A proline near the start of a helix was the landmark of the site, offering a binder both a nonpolar ring to lean on and a backbone carbonyl to hydrogen bond with. It belonged to the target, an ArsR family transcriptional regulator from Dethiosulfovibrio.

Target sequence: MFKALGDPTRLGIVLELMETEKCVSEISSSLSISDSSTSHHLRSLRQLKLVKRRREGQKLFYSLDDHHVYLILTIGLEHQEHRGREEER

Starting minibinder, 69 residues: MGELMERFFYLMRNKPVMGYEFIRLATELIRDNKRYARETSSAVERKTAQAMVRVLRRAIREHKARLNQ

Predicted complex (target, then binder):
């Protein structure tokens, strides 16, 4: 996951999609990059399961895979504590 | 920028339950990203840092709302 987000462009795309789903041209405008660069990074992010795509009529909208990425970027994942287990010994 | 992002993702994975701790760390990340946006000469890096600030501000708001439920 961090390797996919080490690029400022890919990170920027993920952050823009955290606000709302967007099509390619909207993402490109927000980051001041080309549509081809945006499409290239979106393809990689989809292969990594960080971004999903849906079709509404003739339009393609991209969004985050909301629970995994949202938890990582906003509230994090919590796995180190066992419920009902003590560690203060 | 790389180290800041790594710390943000570390926070997201390890301590989602501690609302005050999350808010403190997210606030520090906001400050660091604002500074980075001022100092970088790269347009995409600047816009990315500015987007990070917006996301972190929203995350703080939503986290505070959960604490009040």
């Amino acid at each position: 996951m961090f390797k996919a987000l080490g690029d400022p462009t890919r990170l920027g795309i993920v952050l823009e999609l955290m606000e709302t789903e967007k099509c390619v041209s909207e993402i490109s405008s927000s980051l001041s990059i080309s549509d081809s660069s945006t499409s290239h990074h979106l393809r990689s992010l989809r292969q990594l399961k960080l971004v999903k795509r849906r079709r509404e009529g003739q339009k393609l909208f991209y969004s985050l895979d909301d629970h995994h990425v949202y938890l990582i970027l906003t509230i994090g994942l919590e796995h180190q504590e066992h419920r009902g287990r003590e560690e203060e010994r | 920028m790389g180290e800041l992002m790594e710390r943000f993702f570390y926070l997201m994975r390890n301590k989602p339950v501690m609302g005050y701790e999350f808010i403190r760390l997210a606030t520090e990340l906001i400050r660091d990203n604002k500074r980075y946006a001022r100092e970088t000469s790269s347009a995409v890096e600047r816009k990315t840092a500015q987007a990070m600030v917006r996301v972190l501000r929203r995350a703080i708001r939503e986290h505070k709302a959960r604490l009040n439920q």

All structures and binding effects described here were predicted by computation, and none was measured.

At the start, the binder relied mostly on helix 3. Its Thr48 hydrogen bonded to the backbone of that proline, target Pro8, while its Ala51, Met52 and Val55 gathered around target Leu15, and its Arg54 formed salt bridges with target Glu16 and Glu19. From binder helix 1, Phe8 and Met12 touched target Leu73. A script made each candidate by mutating the best binder so far, the incumbent.

## Candidate 1: positions 15 and 47

Mutating lysine 15 to histidine in helix 1 and lysine 47 to threonine in helix 3 was predicted to diminish binding. Binder Lys15 had no stable partner, whereas Lys47 lay against target Leu31. A short, branched threonine may have replaced lysine's long stem poorly, but the candidate could not be placed reliably, so the cause remained uncertain.

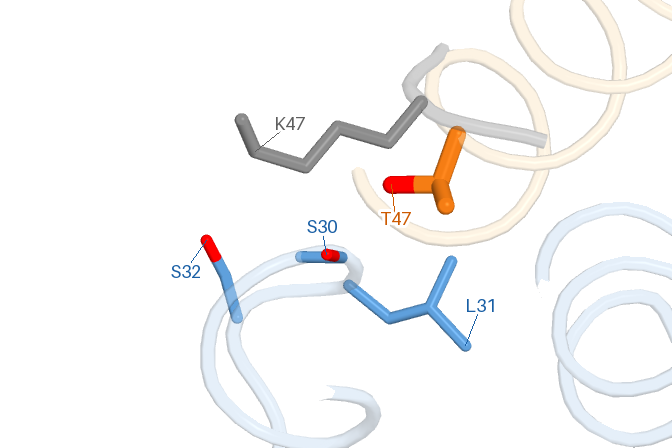
Lysine 47 to threonine, overlaid on the earlier pose, with the old side chain gray, the new one orange and target Ser30, Leu31 and Ser32 blue. Only one of the repeated predictions is pictured each time, with dashes for its possible hydrogen bonds; the text counts only contacts that most of the models share.

## Candidate 2: positions 5 and 6

Methionine 5 to isoleucine and glutamate 6 to phenylalanine, both in helix 1, were predicted to boost binding greatly. Neither original residue had held a contact. Ile5 now nestled against target Gly6 and Leu11, while Phe6 found no lasting partner. The binder shifted, bringing its Met1 onto target Pro8, its Phe8 onto target Leu15 and its Lys47 onto target Ser30. Glycine leaves room for a neighbor's side chain, so isoleucine plausibly filled a hollow, though neither mutation was tested alone. This candidate became the incumbent.

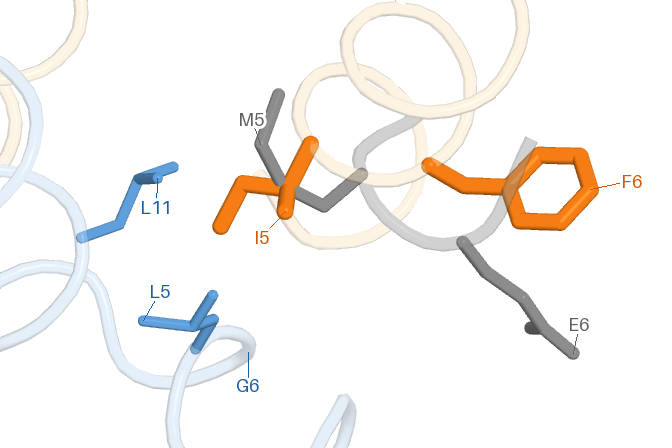
Methionine 5 to isoleucine and glutamate 6 to phenylalanine, with target Leu5, Gly6 and Leu11.

## Candidate 3: positions 13 and 47

With arginine 13 to phenylalanine in helix 1 and lysine 47 to glutamine in helix 3, the design was far inferior by the score. Arg13 had rested on target Leu73 and Gly76; in a shifted pose, Phe13 met target Ile72 instead. Gln47 kept target Leu31 but lost Ser30. Both mutations removed long, positive side chains, so either reach or charge could have mattered.

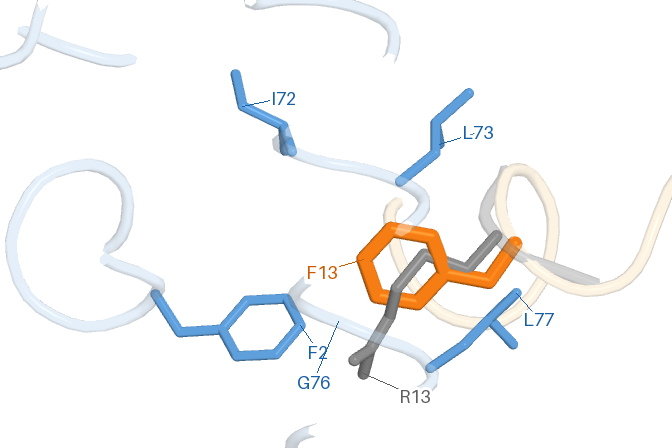
Arginine 13 to phenylalanine, with target Phe2, Ile72, Leu73, Gly76 and Leu77.

## Candidate 4: positions 13 and 21

Pairing arginine 13 to phenylalanine with glutamate 21 to leucine, in helix 2, gave a design predicted to bind more weakly. Phe13 retained target Leu73 but not Gly76, and position 21 had no regular contact in either form. Binder Lys47 also left target Ser30, and binder Thr48 lost its packing against target Pro8. The repeated setback suggested that a rigid ring suited position 13 less well than flexible arginine.

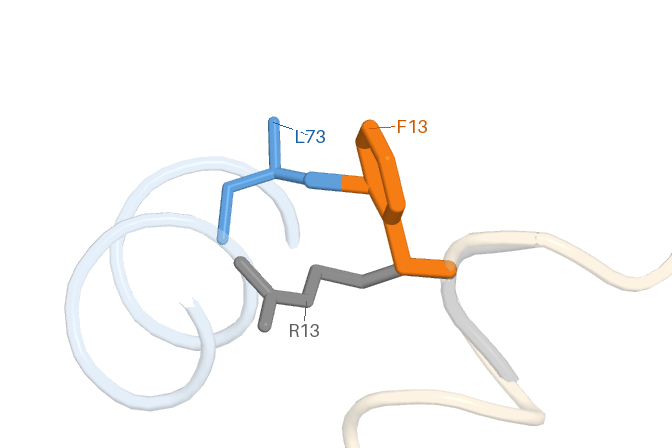
Arginine 13 to phenylalanine beside target Leu73, with the old binder overlaid on the new pose.

## Candidate 5: positions 14 and 54

Asparagine 14 to arginine in helix 1, together with arginine 54 to glutamate in helix 3, was predicted to be severely damaging. Asn14 had only grazed target Leu77, but Arg54 had paired with target Glu16 and Glu19. No dependable pose emerged. The likeliest explanation was the charge reversal, which would have set an acid against acids.

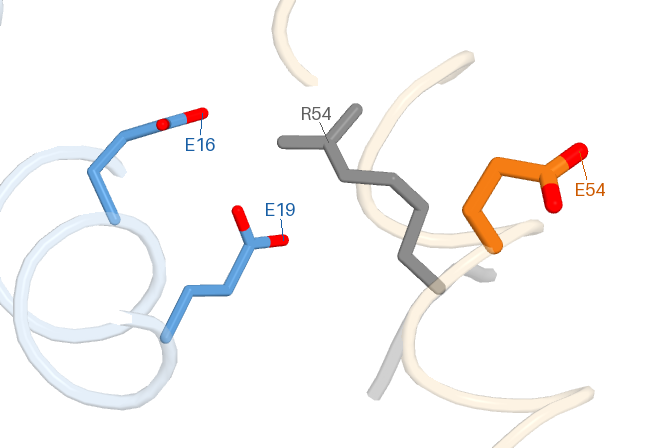
Arginine 54 to glutamate, overlaid on the earlier pose, with target Glu16 and Glu19.

## Candidate 6: positions 43 and 44

The helix 3 mutations alanine 43 to glutamate and valine 44 to threonine were predicted to be harmful. Where Ala43 had skimmed target Leu31 and Ser32, Glu43 packed against Ser32 and hydrogen bonded to it. However, Thr44 kept target Thr9 while losing Ile33, and binder Thr48 no longer packed against target Pro8. Threonine has valine's shape with a hydroxyl in place of a methyl, and the new hydrogen bond apparently did not repay the lost nonpolar contact.

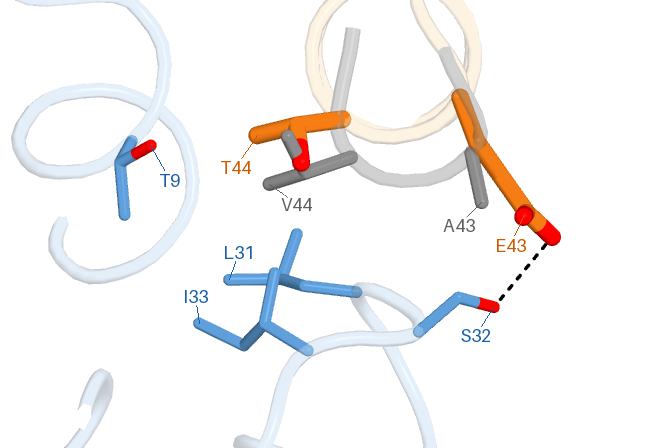
Valine 44 to threonine and alanine 43 to glutamate, with target Thr9, Leu31, Ser32 and Ile33.

## Candidate 7: positions 15 and 43

Lysine 15 to tyrosine in helix 1 and alanine 43 to lysine in helix 3 were predicted to be tolerated, leaving binding about the same. Tyr15 brushed target Leu73 and Thr74, and Lys43 settled on target Ser32, while binder Lys47 lost target Ser30. Small gains and losses may have cancelled, or these contacts counted for little. The incumbent stayed.

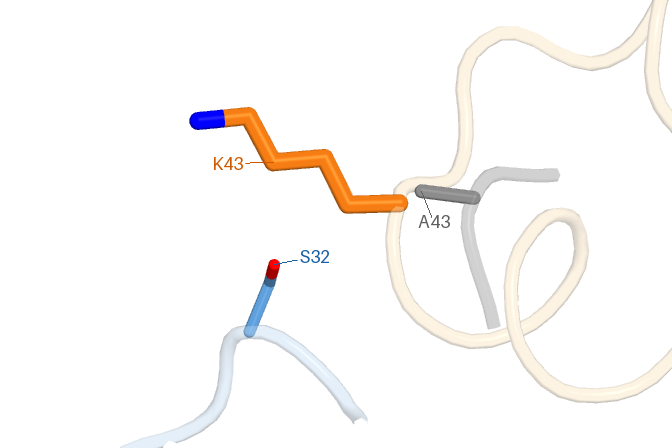
Alanine 43 to lysine, with target Ser32.

## Candidate 8: positions 54 and 58

A design carrying arginine 54 to aspartate and arginine 58 to histidine, both in helix 3, was predicted to bind far more weakly. Its placement on the target was uncertain. Arg58 had made only glancing contact with target Met18 and Glu19, so suspicion fell on position 54, where an acid again replaced the salt bridge partner of target Glu16 and Glu19.

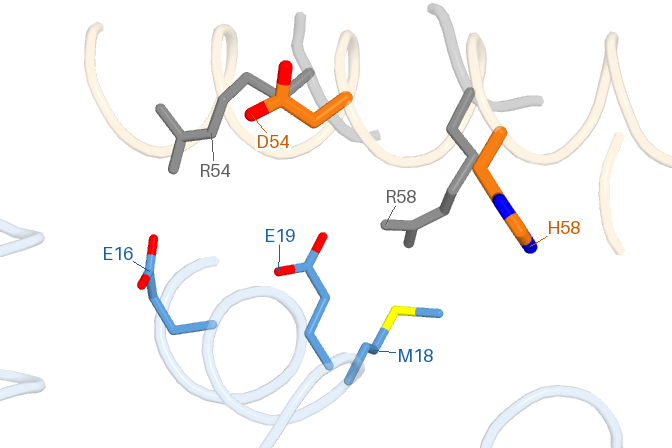
Arginine 54 to aspartate and arginine 58 to histidine, with target Glu16, Met18 and Glu19.

## Candidate 9: positions 5 and 51

Changing isoleucine 5 to leucine in helix 1 and alanine 51 to aspartate in helix 3 was predicted to diminish binding sharply. Ile5 had fitted against target Gly6 and Leu11, and Ala51 against target Leu15; the candidate had no trustworthy pose. Pressing a charge against leucine was probably costly, although the altered branching at position 5 could also have contributed.

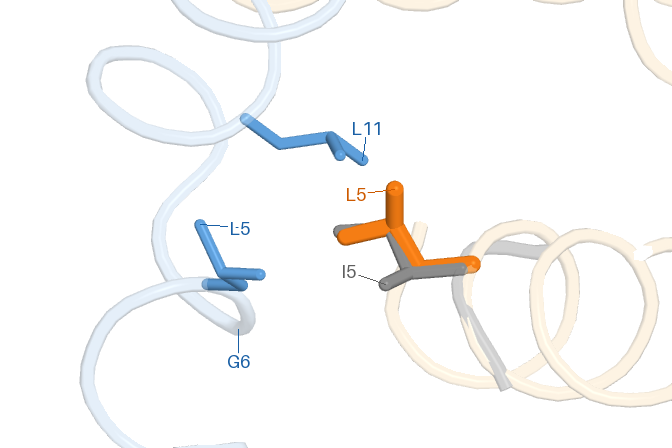
Isoleucine 5 to leucine, overlaid on the earlier pose, with target Leu5, Gly6 and Leu11.

## Candidate 10: positions 10 and 44

Tyrosine 10 to lysine in helix 1 and valine 44 to serine in helix 3 left the design far inferior by the score. Tyr10 had no consistent target contact, while Val44 had covered target Thr9 and Ile33. The new complex could not be modelled with confidence. Small, polar serine likely gave up valine's packing, and losing tyrosine might have disturbed the binder's own fold.

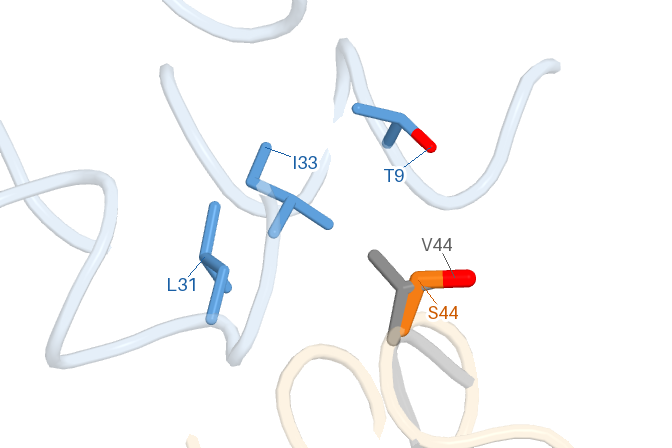
Valine 44 to serine, overlaid on the earlier pose, with target Thr9, Leu31 and Ile33.

## Candidate 11: positions 12 and 55

Methionine 12 to leucine in helix 1, with valine 55 to phenylalanine in helix 3, was predicted to be advantageous. Leu12 sat against target Leu73, which Met12 had scarcely reached in the incumbent. Val55 had by then engaged only target Met18, whereas Phe55 spanned target Leu15 and Met18. Fuller hydrophobic packing at either position could have explained the gain. Both mutations passed into the new incumbent.

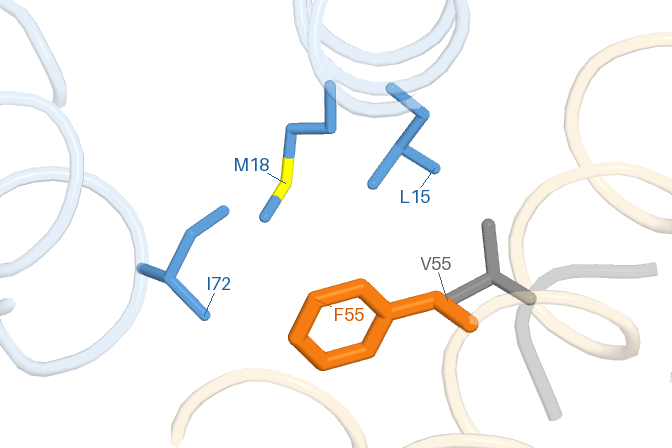
Valine 55 to phenylalanine, with target Leu15, Met18 and Ile72.

## Candidate 12: positions 2 and 6

In helix 1, glycine 2 to serine and phenylalanine 6 to aspartate were predicted to be very harmful. Neither position held a target contact before or after, yet the pose moved. Binder Met1 left target Pro8 and binder Ile5 left target Gly6 and Leu11, although binder Phe55 gained target Leu73. The effect seemed indirect: aspartate, a poor helix former, may have unsettled the segment that presented Ile5.

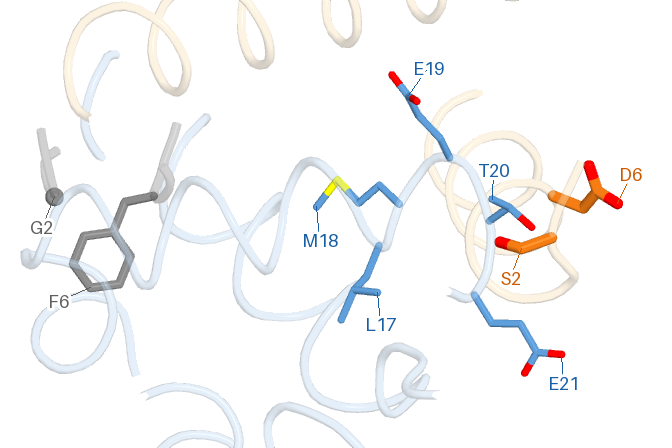
Glycine 2 to serine and phenylalanine 6 to aspartate, with the old binder overlaid on the new pose and target Leu17 through Glu21 drawn.

## Candidate 13: positions 47 and 58

After lysine 47 to alanine and arginine 58 to glutamate, both in helix 3, the design was predicted to bind more weakly. Ala47 still reached target Leu31 but not Ser30, and Glu58 lost arginine's faint contact with target Met18 and Glu19. Reduced packing or an added negative charge near target Glu19 could have been responsible.

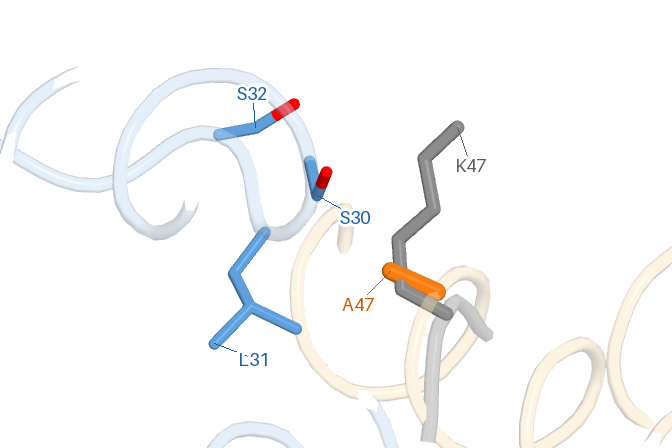
Lysine 47 to alanine, with target Ser30, Leu31 and Ser32.

## Candidate 14: positions 44 and 55

Valine 44 to alanine and phenylalanine 55 to asparagine, both in helix 3, were predicted to be highly damaging. Val44 had lain on target Thr9 and Ile33, and Phe55 on target Leu15 and Met18. No convincing pose remained. Shrinking one nonpolar side chain and making the other polar presumably loosened both ends of the helix's contact surface.

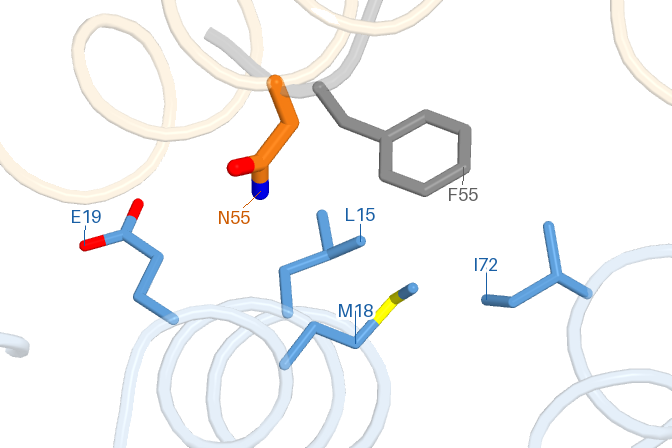
Phenylalanine 55 to asparagine, overlaid on the earlier pose, with target Leu15, Met18, Glu19 and Ile72.

## Candidate 15: positions 3 and 15

With glutamate 3 to phenylalanine and lysine 15 to methionine in helix 1, the design was predicted to bind more tightly. Neither position engaged the target steadily in either form, so their own contacts did not explain the result. Elsewhere, binder Phe9 gained target Phe2, an aromatic contact that may have reflected a subtle adjustment of the helix. This candidate took over as the incumbent.

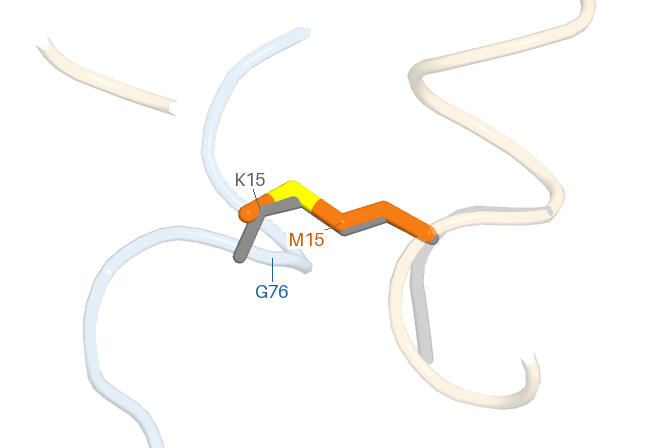
Lysine 15 to methionine and target Gly76, with the old binder overlaid on the new pose.

## Candidate 16: positions 34 and 55

Lysine 34 to arginine in helix 2 and phenylalanine 55 to valine in helix 3 were predicted to diminish binding greatly. Position 34 had no stable partner either way, while Val55 merely grazed target Leu15 and Met18. As the pose shifted, binder Phe9 traded target Phe2 for Gly76, and binder Arg13 gained target Leu77. The smaller side chain at position 55 was the likelier cause, consistent with candidate 11.

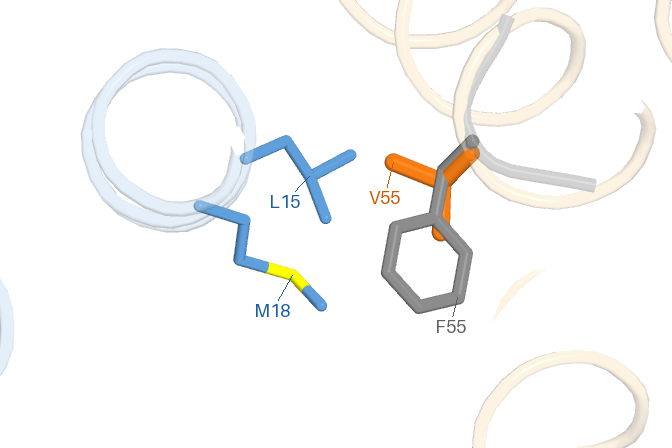
Phenylalanine 55 to valine beside target Leu15 and Met18, with the old binder overlaid on the new pose.

## The design and its target

Candidate 15 was the overall best, far superior to the start by the score and with a confidently predicted interface. It carried Phe3, Ile5, Phe6, Leu12, Met15 and Phe55 as its new residues.

Final sequence: MGFLIFRFFYLLRNMPVMGYEFIRLATELIRDNKRYARETSSAVERKTAQAMVRFLRRAIREHKARLNQ

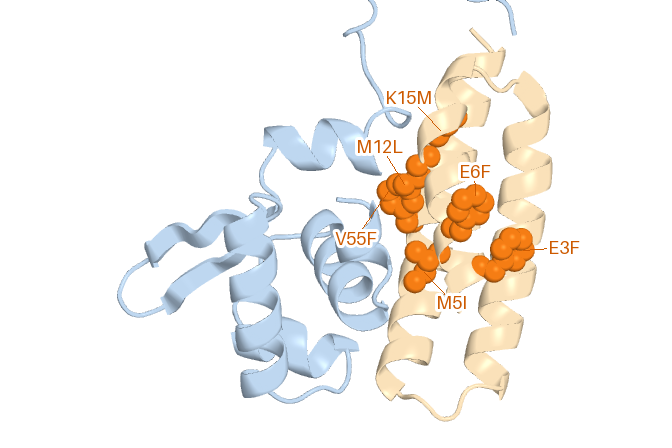
The whole final complex, with the target pale blue, the binder pale orange and side chains that differ from the start as orange spheres.

Mutations always came in pairs, so preferences at single positions remained inferences. On binder helix 3, the predictions favored nonpolar valine at 44 against target Thr9 and Ile33, long lysine at 47 against target Leu31, small alanine at 51 against target Leu15, and bulky phenylalanine at 55 across target Leu15 and Met18. They also favored positive arginine at 54, facing target Glu16 and Glu19. Binder Thr48, bonded to the backbone of target Pro8, and binder Met52 were central but never varied.

On binder helix 1, they favored a second hydrophobic strip, with isoleucine at 5 against target Gly6, Pro8 and Leu11, and leucine at 12 against target Leu73, flanking the binder's unchanged Phe8 and Phe9. They argued against acids at binder positions 6, 51 and 54, phenylalanine at 13, and smaller or more polar side chains at 44 and 55.